# Changes to a nanobody against SecB

The target is preprotein translocase subunit SecB from Eubacteriales.

Target sequence: MNRSKFQFSNPELEKIEFLVNQNFDEEKYDGIAMQSNIEVQILEGNEALVKLTLSIGNSTDSQPFDICVKMGANFTWDESVKIERAKQLLNINAPAVLLSYIRPIVSSMTNSSKYPTLNIPFIDFTKKES

Starting nanobody (VHH), numbered sequentially along the chain: EVQLVESGGGLVQPGGSLRLSCAASGFFLGWYNMHWVRQAPGKGLEWIGRITIRGRTTYAPSLKSLVTISRDNSKNTLYLQMNSLRAEDTATYYCVRGLSRLTESGKRHWGQGTTVTVSS

Here is the predicted structure of the unmutated complex.
Amino acid sequence: MNRSKFQFSNPELEKIEFLVNQNFDEEKYDGIAMQSNIEVQILEGNEALVKLTLSIGNSTDSQPFDICVKMGANFTWDESVKIERAKQLLNINAPAVLLSYIRPIVSSMTNSSKYPTLNIPFIDFTKKES
Amino acid sequence: EVQLVESGGGLVQPGGSLRLSCAASGFFLGWYNMHWVRQAPGKGLEWIGRITIRGRTTYAPSLKSLVTISRDNSKNTLYLQMNSLRAEDTATYYCVRGLSRLTESGKRHWGQGTTVTVSS
């Protein structure tokens, strides 16, 4: 196995929130609302702290619940990786890794509900939400 | 790619029954309210009914005793059972994902439909 020039250490859960909407109106429901937010803090020495916040729901009666999960980790890259490439990795690959830790949390929480288990699809971090 | 493929249509005699299928791909059907609609030749769209994410069904009043909507989440498939078919049930039948796609512009997301002809 060849080690990547882009690495991460111990992902850490920072926030988990699951609130069932007791006033959920199925008549207004038209799919799950989902948003993500990426925070990147570049540190000295080819290192950065990256955090991904995934929000499900929009605090209205059109959504069955509100879920918020925030996961962070430290990312490092080899000296041969130029800063422009490192920034791309931090905004694309790093969130994708963090999402891999968030998915089972969301699946577990929703599996305990009266709704179908929510399995988060692939998210394209190369594009801004319009 | 999100796709809906309707099937099970054909020629049936008045008084007959037919079960239509809607195979979904590219998304999990269980997380969407699903609708059946139909369009008779030269007529506008007619909403038939809907099944919610919790499995609750609602039907157009005129069709309530004649149709049943169901789904099988393990097969990602939606069904429409139609009974006591009449000539006026002749139409192309479509399944639609979500209320927001029940519009003229939303039709770009529909499948080809399946045609039911009720004739002796």
């Amino acid at each position: 196995m060849n080690r990547s020039k882009f690495q991460f250490s111990n992902p850490e859960l920072e926030k988990i929130e699951f609130l069932v909407n007791q006033n959920f109106d199925e008549e207004k429901y038209d799919g799950i609302a989902m948003q993500s937010n990426i925070e990147v803090q570049i540190l000295e020495g080819n290192e950065a702290l990256v955090k991904l916040t995934l929000s499900i729901g929009n605090s209205t009666d059109s959504q069955p619940f509100d879920i918020c999960v925030k996961m962070g980790a430290n990312f490092t890259w080899d000296e041969s990786v130029k800063i422009e490439r490192a920034k791309q990795l931090l905004n694309i690959n790093a969130p994708a890794v963090l999402l891999s830790y968030i998915r089972p949390i969301v699946s577990s929480m929703t599996n305990s509900s009266k709704y179908p288990t929510l399995n988060i699809p692939f998210i394209d971090f190369t594009k801004k939400e319009s | 790619e999100v796709q809906l493929v309707e099937s099970g249509g054909g020629l049936v005699q008045p008084g007959g029954s037919l079960r239509l299928s809607c195979a979904a791909s590219g998304f999990f059907l269980g997380w969407y309210n699903m609708h059946w609609v139909r369009q008779a030749p030269g007529k506008g769209l007619e909403w038939i009914g809907r099944i919610t994410i919790r499995g609750r069904t609602t039907y157009a009043p005129s069709l309530k005793s004649l149709v049943t909507i169901s789904r099988d989440n393990s097969k990602n498939t939606l069904y429409l059972q139609m009974n006591s078919l009449r000539a006026e049930d002749t139409a192309t039948y479509y399944c639609v994902r979500g209320l927001s796609r029940l519009t003229e512009s939303g039709k770009r997301h529909w499948g080809q439909g399946t045609t039911v002809t009720v004739s002796s």

All structures and outcomes here are computed predictions, and none is a laboratory measurement.

## N33G+S100D

N33G+S100D reduces predicted binding relative to the starting design, which remains the template. Binder Asn33 originally hydrogen-bonds to the backbone of target Glu26, and binder Ser100 to target Asp30. The variant has no reliable pose. Repulsion between the aspartates is plausible, but either change could be responsible.

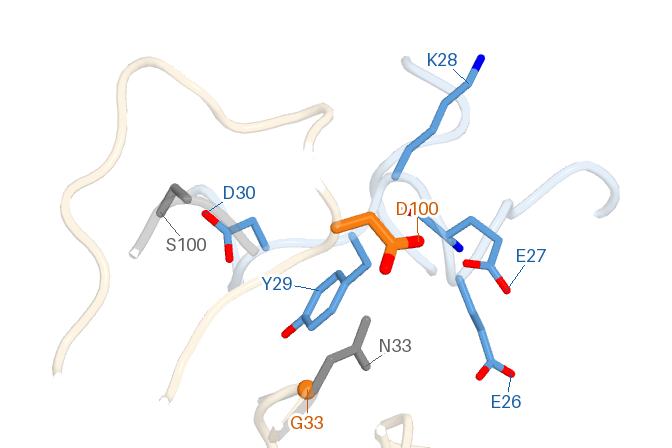
N33G+S100D overlaid on the template's pose near target Glu26 through Asp30, with old side chains gray, new ones orange and target residues blue. Here and below, any dashes link polar atoms that lie close in one sampled model; a bond that most other predictions lack is treated as absent in the text.

## I53V

I53V is predicted to be very damaging and is dropped. The template's Ile53 rests against target Phe24, Tyr29 and Tyr115, whereas the valine variant cannot be placed confidently. Valine, one carbon smaller, may fill this aromatic patch too poorly.

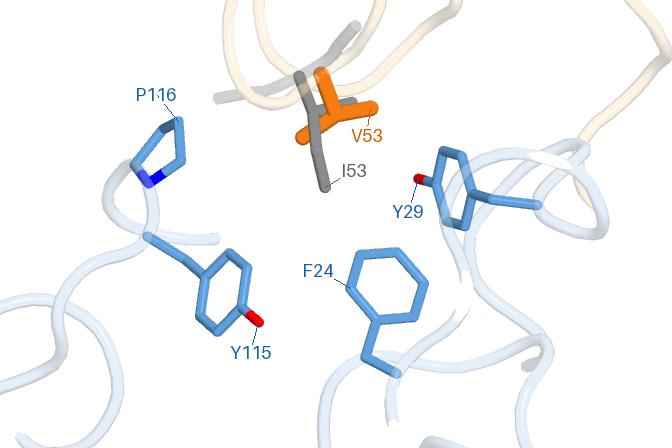
I53V beside target Phe24, Tyr29 and Tyr115.

## T52H

With T52H the nanobody is less likely to bind, by the model, so threonine stays. Binder Thr52 touches and hydrogen-bonds to target Glu26. Histidine yields no dependable pose, perhaps because its ring crowds that spot.

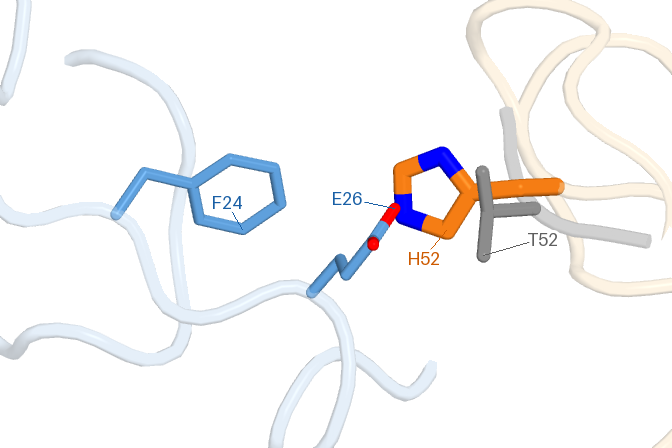
T52H near target Phe24 and Glu26.

## W31M+T52N

Predicted binding is sharply reduced by W31M+T52N, and the template stands. Binder Trp31 lies against target Ile32, Pro64, Phe65, Tyr115, Pro116 and Leu118, and hydrogen-bonds to the target backbone at Pro116 and Thr117. The variant's placement is uncertain. Flexible methionine probably substitutes badly for a broad ring, although replacing binder Thr52 may contribute.

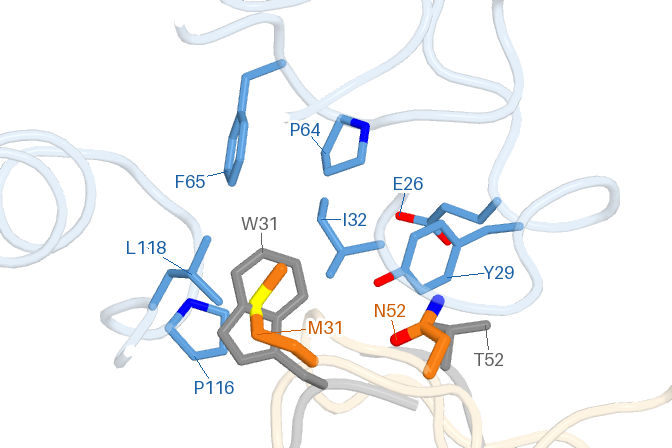
W31M+T52N with target Glu26, Ile32, Phe65 and Pro116.

## T52G+L99P

T52G+L99P is predicted to be tolerated but is not carried forward. Binder Gly52 and Pro99 only graze target Glu26 and Asp30, to which their predecessors hydrogen-bond. Binder Asn33 also loses its hydrogen bond, while binder Arg101 gains a salt bridge to target Glu27 that may compensate.

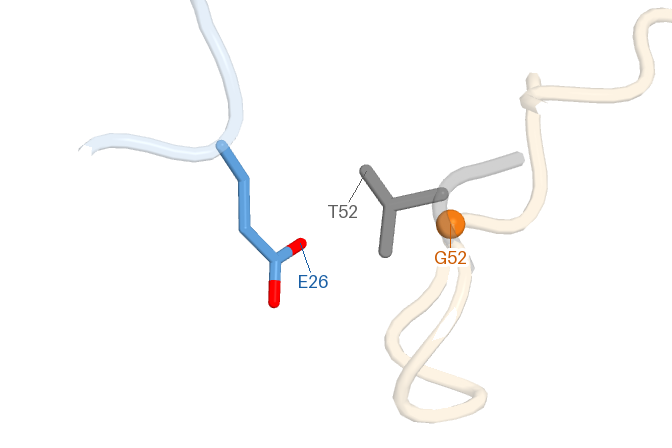
T52G next to target Glu26.

## I53R+R54Q

I53R+R54Q makes binding far less likely in the model and is discarded. In the template, Ile53 sits on the aromatic patch, and Arg54 touches target Tyr115 and forms a salt bridge with target Glu26. No convincing complex emerges. Putting a charge on the patch and removing the bridge could both hurt.

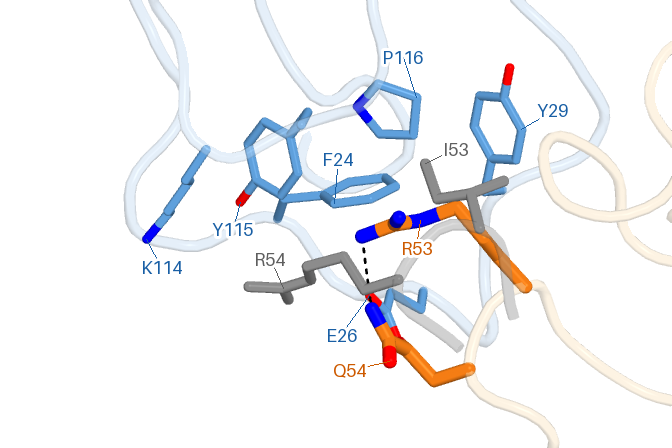
I53R+R54Q among target Phe24, Glu26, Tyr29 and Tyr115.

## F28V+W31A

The model finds F28V+W31A severely damaging, so neither change is kept. Binder Phe28 only brushes target Pro116, while binder Trp31 has extensive hydrophobic contacts. The variant lacks a trustworthy pose. Losing the tryptophan ring is the likelier cause, though it is not tested alone.

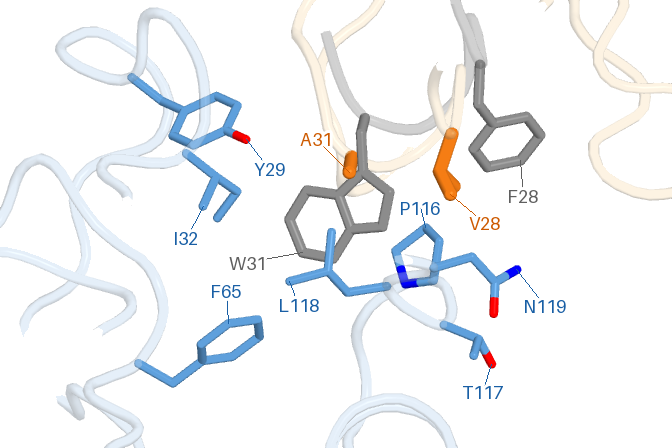
F28V+W31A with target Ile32, Phe65, Pro116 and Asn119.

## R50N+R54E

R50N+R54E lowers predicted binding and is set aside. It removes the arginines that pair with target Glu27 and Glu26, respectively, and leaves the pose unresolved. A glutamate might suit nearby target Lys114, but losing positive charge beside an acidic stretch probably matters more.

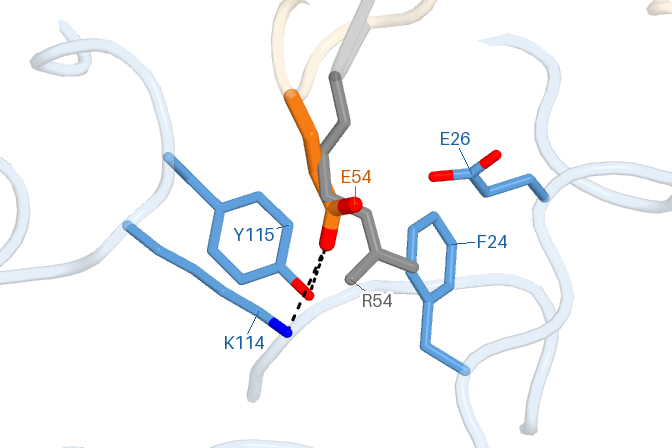
R54E near target Glu26, Lys114 and Tyr115.

## I53L+L99P

Predicted binding is essentially unchanged with I53L+L99P, and the template is retained. Binder Leu53 reaches the same target residues as isoleucine (Phe24, Tyr29 and Tyr115), suggesting that either shape fits. Binder Pro99 gives up the backbone hydrogen bond to target Asp30, as expected of a residue without an amide hydrogen, and binder Asn33 again loses its bond.

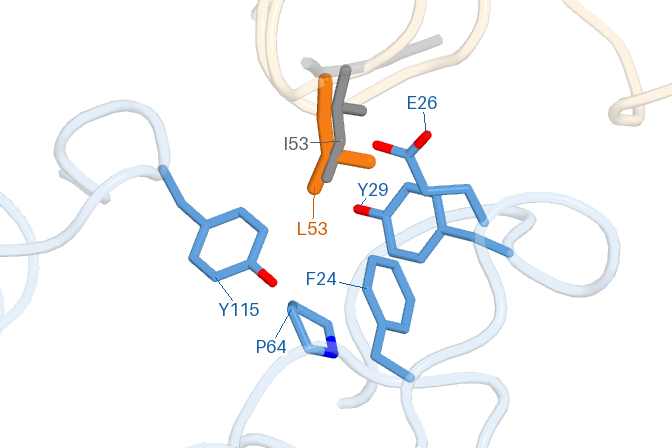
I53L beside target Phe24, Tyr29 and Tyr115.

## R50T+L99N

R50T+L99N is predicted to be damaging and is not adopted. The template's Arg50 pairs with target Glu27 and its Leu99 backbone bonds to target Asp30, but the variant's contacts cannot be read reliably. Since proline has been tolerated at binder position 99, the missing arginine is the stronger suspect.

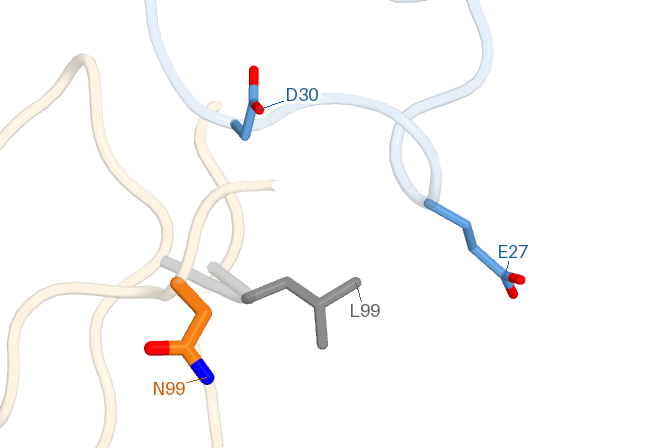
L99N near target Glu27 and Asp30.

## W31Y+S100Y

W31Y+S100Y improves predicted binding and becomes the template. Binder Tyr31 keeps the backbone hydrogen bond to target Tyr29, the bond to target Pro116, and packing against target Ile32, Phe65, Pro116 and Leu118. Binder Tyr100 trades serine's bond to target Asp30 for packing against target Glu26 and Glu27.

Elsewhere in the binder, Arg101 takes over the Glu27 salt bridge from Arg50, Asn33 loses its hydrogen bond, and Phe28 and Leu99 settle against target Pro116 and Asp30, respectively. The broader packing may explain the gain, but neither tyrosine can be credited alone.

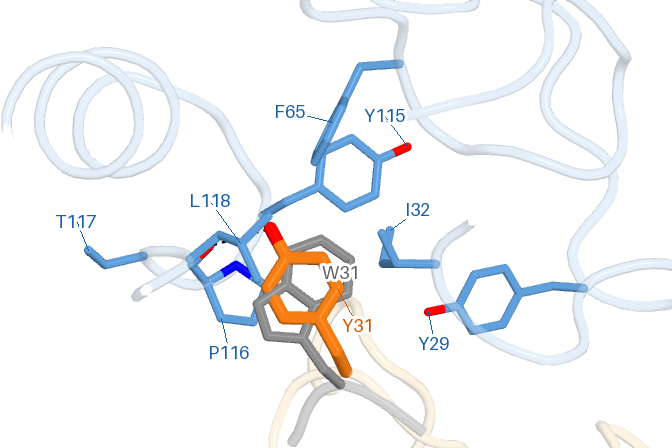
W31Y among target Ile32, Phe65, Pro116 and Leu118.

## N33Y

N33Y is predicted to be advantageous and joins the template. Binder Asn33 now hardly reaches target Glu26 and Tyr29, whereas tyrosine lies against both and hydrogen-bonds to the Glu26 backbone. Binder Arg101 also packs against target Glu27. Filling this gap seems to outweigh the Glu26 contacts lost by binder Thr52 and Arg54.

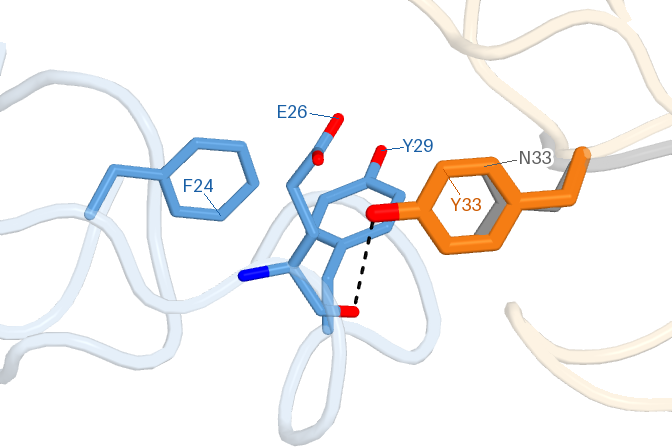
N33Y beside target Phe24, Glu26 and Tyr29.

## F28R+R101Y

F28R+R101Y greatly reduces predicted binding and is dropped. In the template, Phe28 rests on target Pro116 and Arg101 pairs with target Glu27. The model cannot settle on a pose for the variant. Tyrosine cannot supply the salt bridge, a plausible cause, though the other change may share the blame.

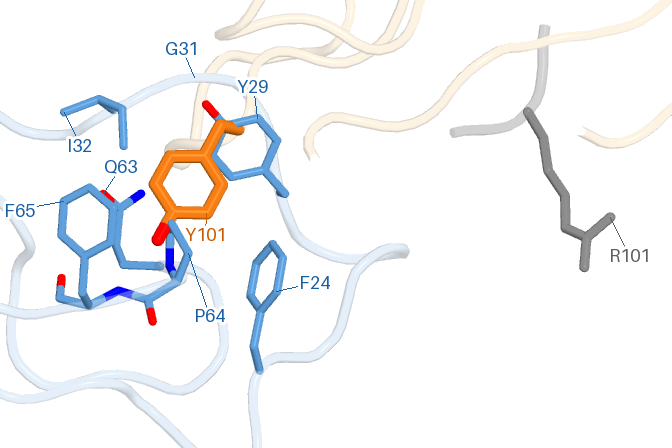
R101Y overlaid on the template's pose, with target Phe24, Tyr29, Ile32 and Phe65.

## Y31W+L99P

The Y31W+L99P variant is much less likely to bind, by the model, and is not kept. Binder Trp31 touches more of the target than tyrosine does, adding Pro64 and Tyr115, and its hydrogen bond moves from target Pro116 to Thr117. Binder Pro99 loses leucine's packing against target Asp30, and binder Ile53 loses touch with target Pro64.

Trp31 and Pro99 coexist harmlessly in earlier variants, so their cost apparently depends on the surrounding binder residues. The contacts do not fully explain its size.

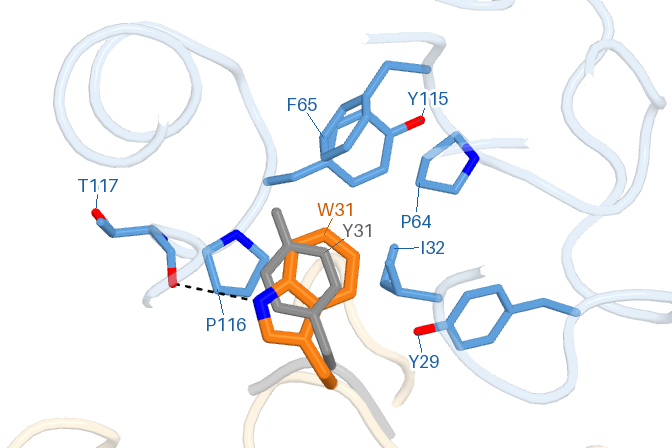
Y31W with target Pro64, Tyr115, Pro116 and Thr117.

## Y31V+R101K

Y31V+R101K is predicted to be highly damaging, leaving the template as it is. The changes replace the ring lying against target Ile32 and Phe65 and the arginine paired with target Glu27, and no credible pose results. Valine is probably too small, and lysine keeps the charge but lacks arginine's flat, hydrogen-bond-rich head.

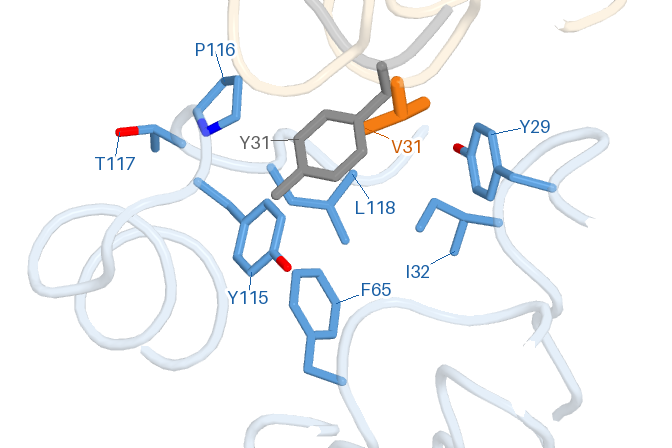
Y31V among target Ile32, Phe65, Pro116 and Leu118.

## Y33N+R101P

Predicted binding falls steeply with Y33N+R101P, so both changes are discarded. Binder Asn33 hydrogen-bonds to the backbones of target Glu26 and Tyr29 but lacks tyrosine's packing, and binder Pro101 loses the hold on target Glu27. Binder Thr52 regains its Glu26 contacts, which apparently cannot make up for the ring and the salt bridge.

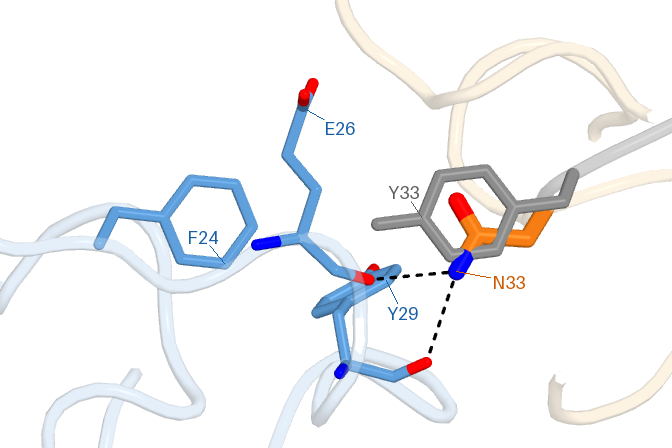
Y33N near target Phe24, Glu26 and Tyr29.

## F28Q+I53L

F28Q+I53L is more likely to bind, by the model, and becomes the template. Binder Gln28 exchanges packing against target Pro116 for a hydrogen bond to the backbone of target Asn119. Binder Leu53 keeps target Tyr29 and Tyr115 but leaves Phe24 and Pro64. The new bond is an attractive explanation, given leucine's earlier neutral showing, but neither change is isolated.

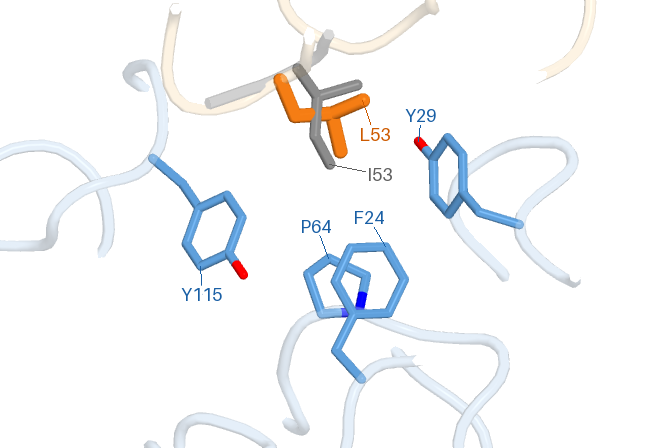
I53L with target Phe24, Tyr29, Pro64 and Tyr115.

## Y31W+L53M

Y31W+L53M reduces predicted binding and is not adopted. Binder Trp31 gains target Tyr115 but loses Ile32, while binder Met53 adds target Phe24 to leucine's contacts. These exchanges do not clearly explain the decline.

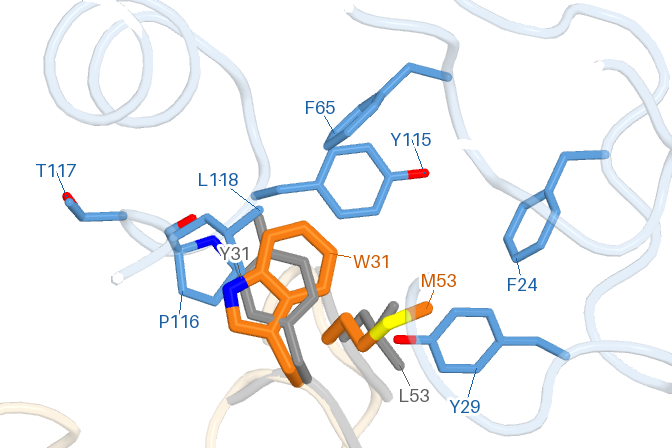
Y31W+L53M beside target Phe24, Tyr29, Phe65 and Tyr115.

## The final design and what SecB wants

The best design carries F28Q+W31Y+N33Y+I53L+S100Y. Its modelled interface is confident, and its predicted binding is greatly improved over the start.

Final sequence: EVQLVESGGGLVQPGGSLRLSCAASGFQLGYYYMHWVRQAPGKGLEWIGRITLRGRTTYAPSLKSLVTISRDNSKNTLYLQMNSLRAEDTATYYCVRGLYRLTESGKRHWGQGTTVTVSS

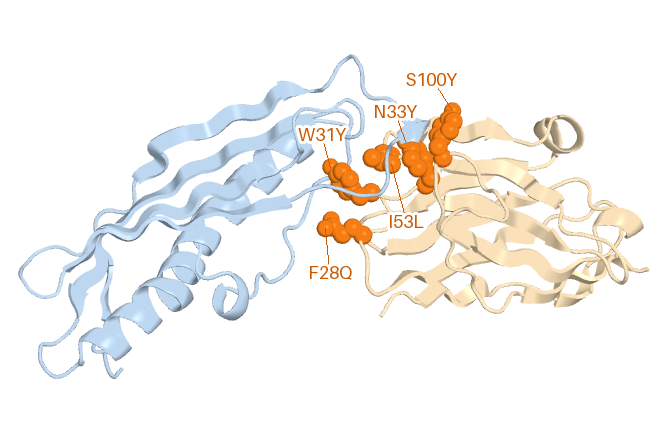
The final complex, with the target pale blue, the binder pale orange and side chains that differ from the start as orange spheres.

The predictions favor an aromatic ring at binder position 31, against target Ile32, Phe65, Pro116 and Leu118. Tyrosine appears preferable to tryptophan, although every comparison includes a second change. The clearest single gain is binder Tyr33, against target Glu26 and Tyr29. Binder position 53 suits leucine or isoleucine beside target Tyr29 and Tyr115.

Along the target's acidic stretch, the favored arrangement has binder Leu99 on Asp30, binder Tyr100 across Glu26 and Glu27, and binder Arg101 in a salt bridge with Glu27. Binder Gln28 offers a hydrogen bond to the backbone of target Asn119.

In the binder, the predictions argue against valine at 53 and, from paired changes only, against nonaromatic residues at 31, arginine at 53, new acids near the target's acidic stretch, and removing arginines that form salt bridges. Proline at 99 is a risk, since its tolerance in one template need not carry over to another.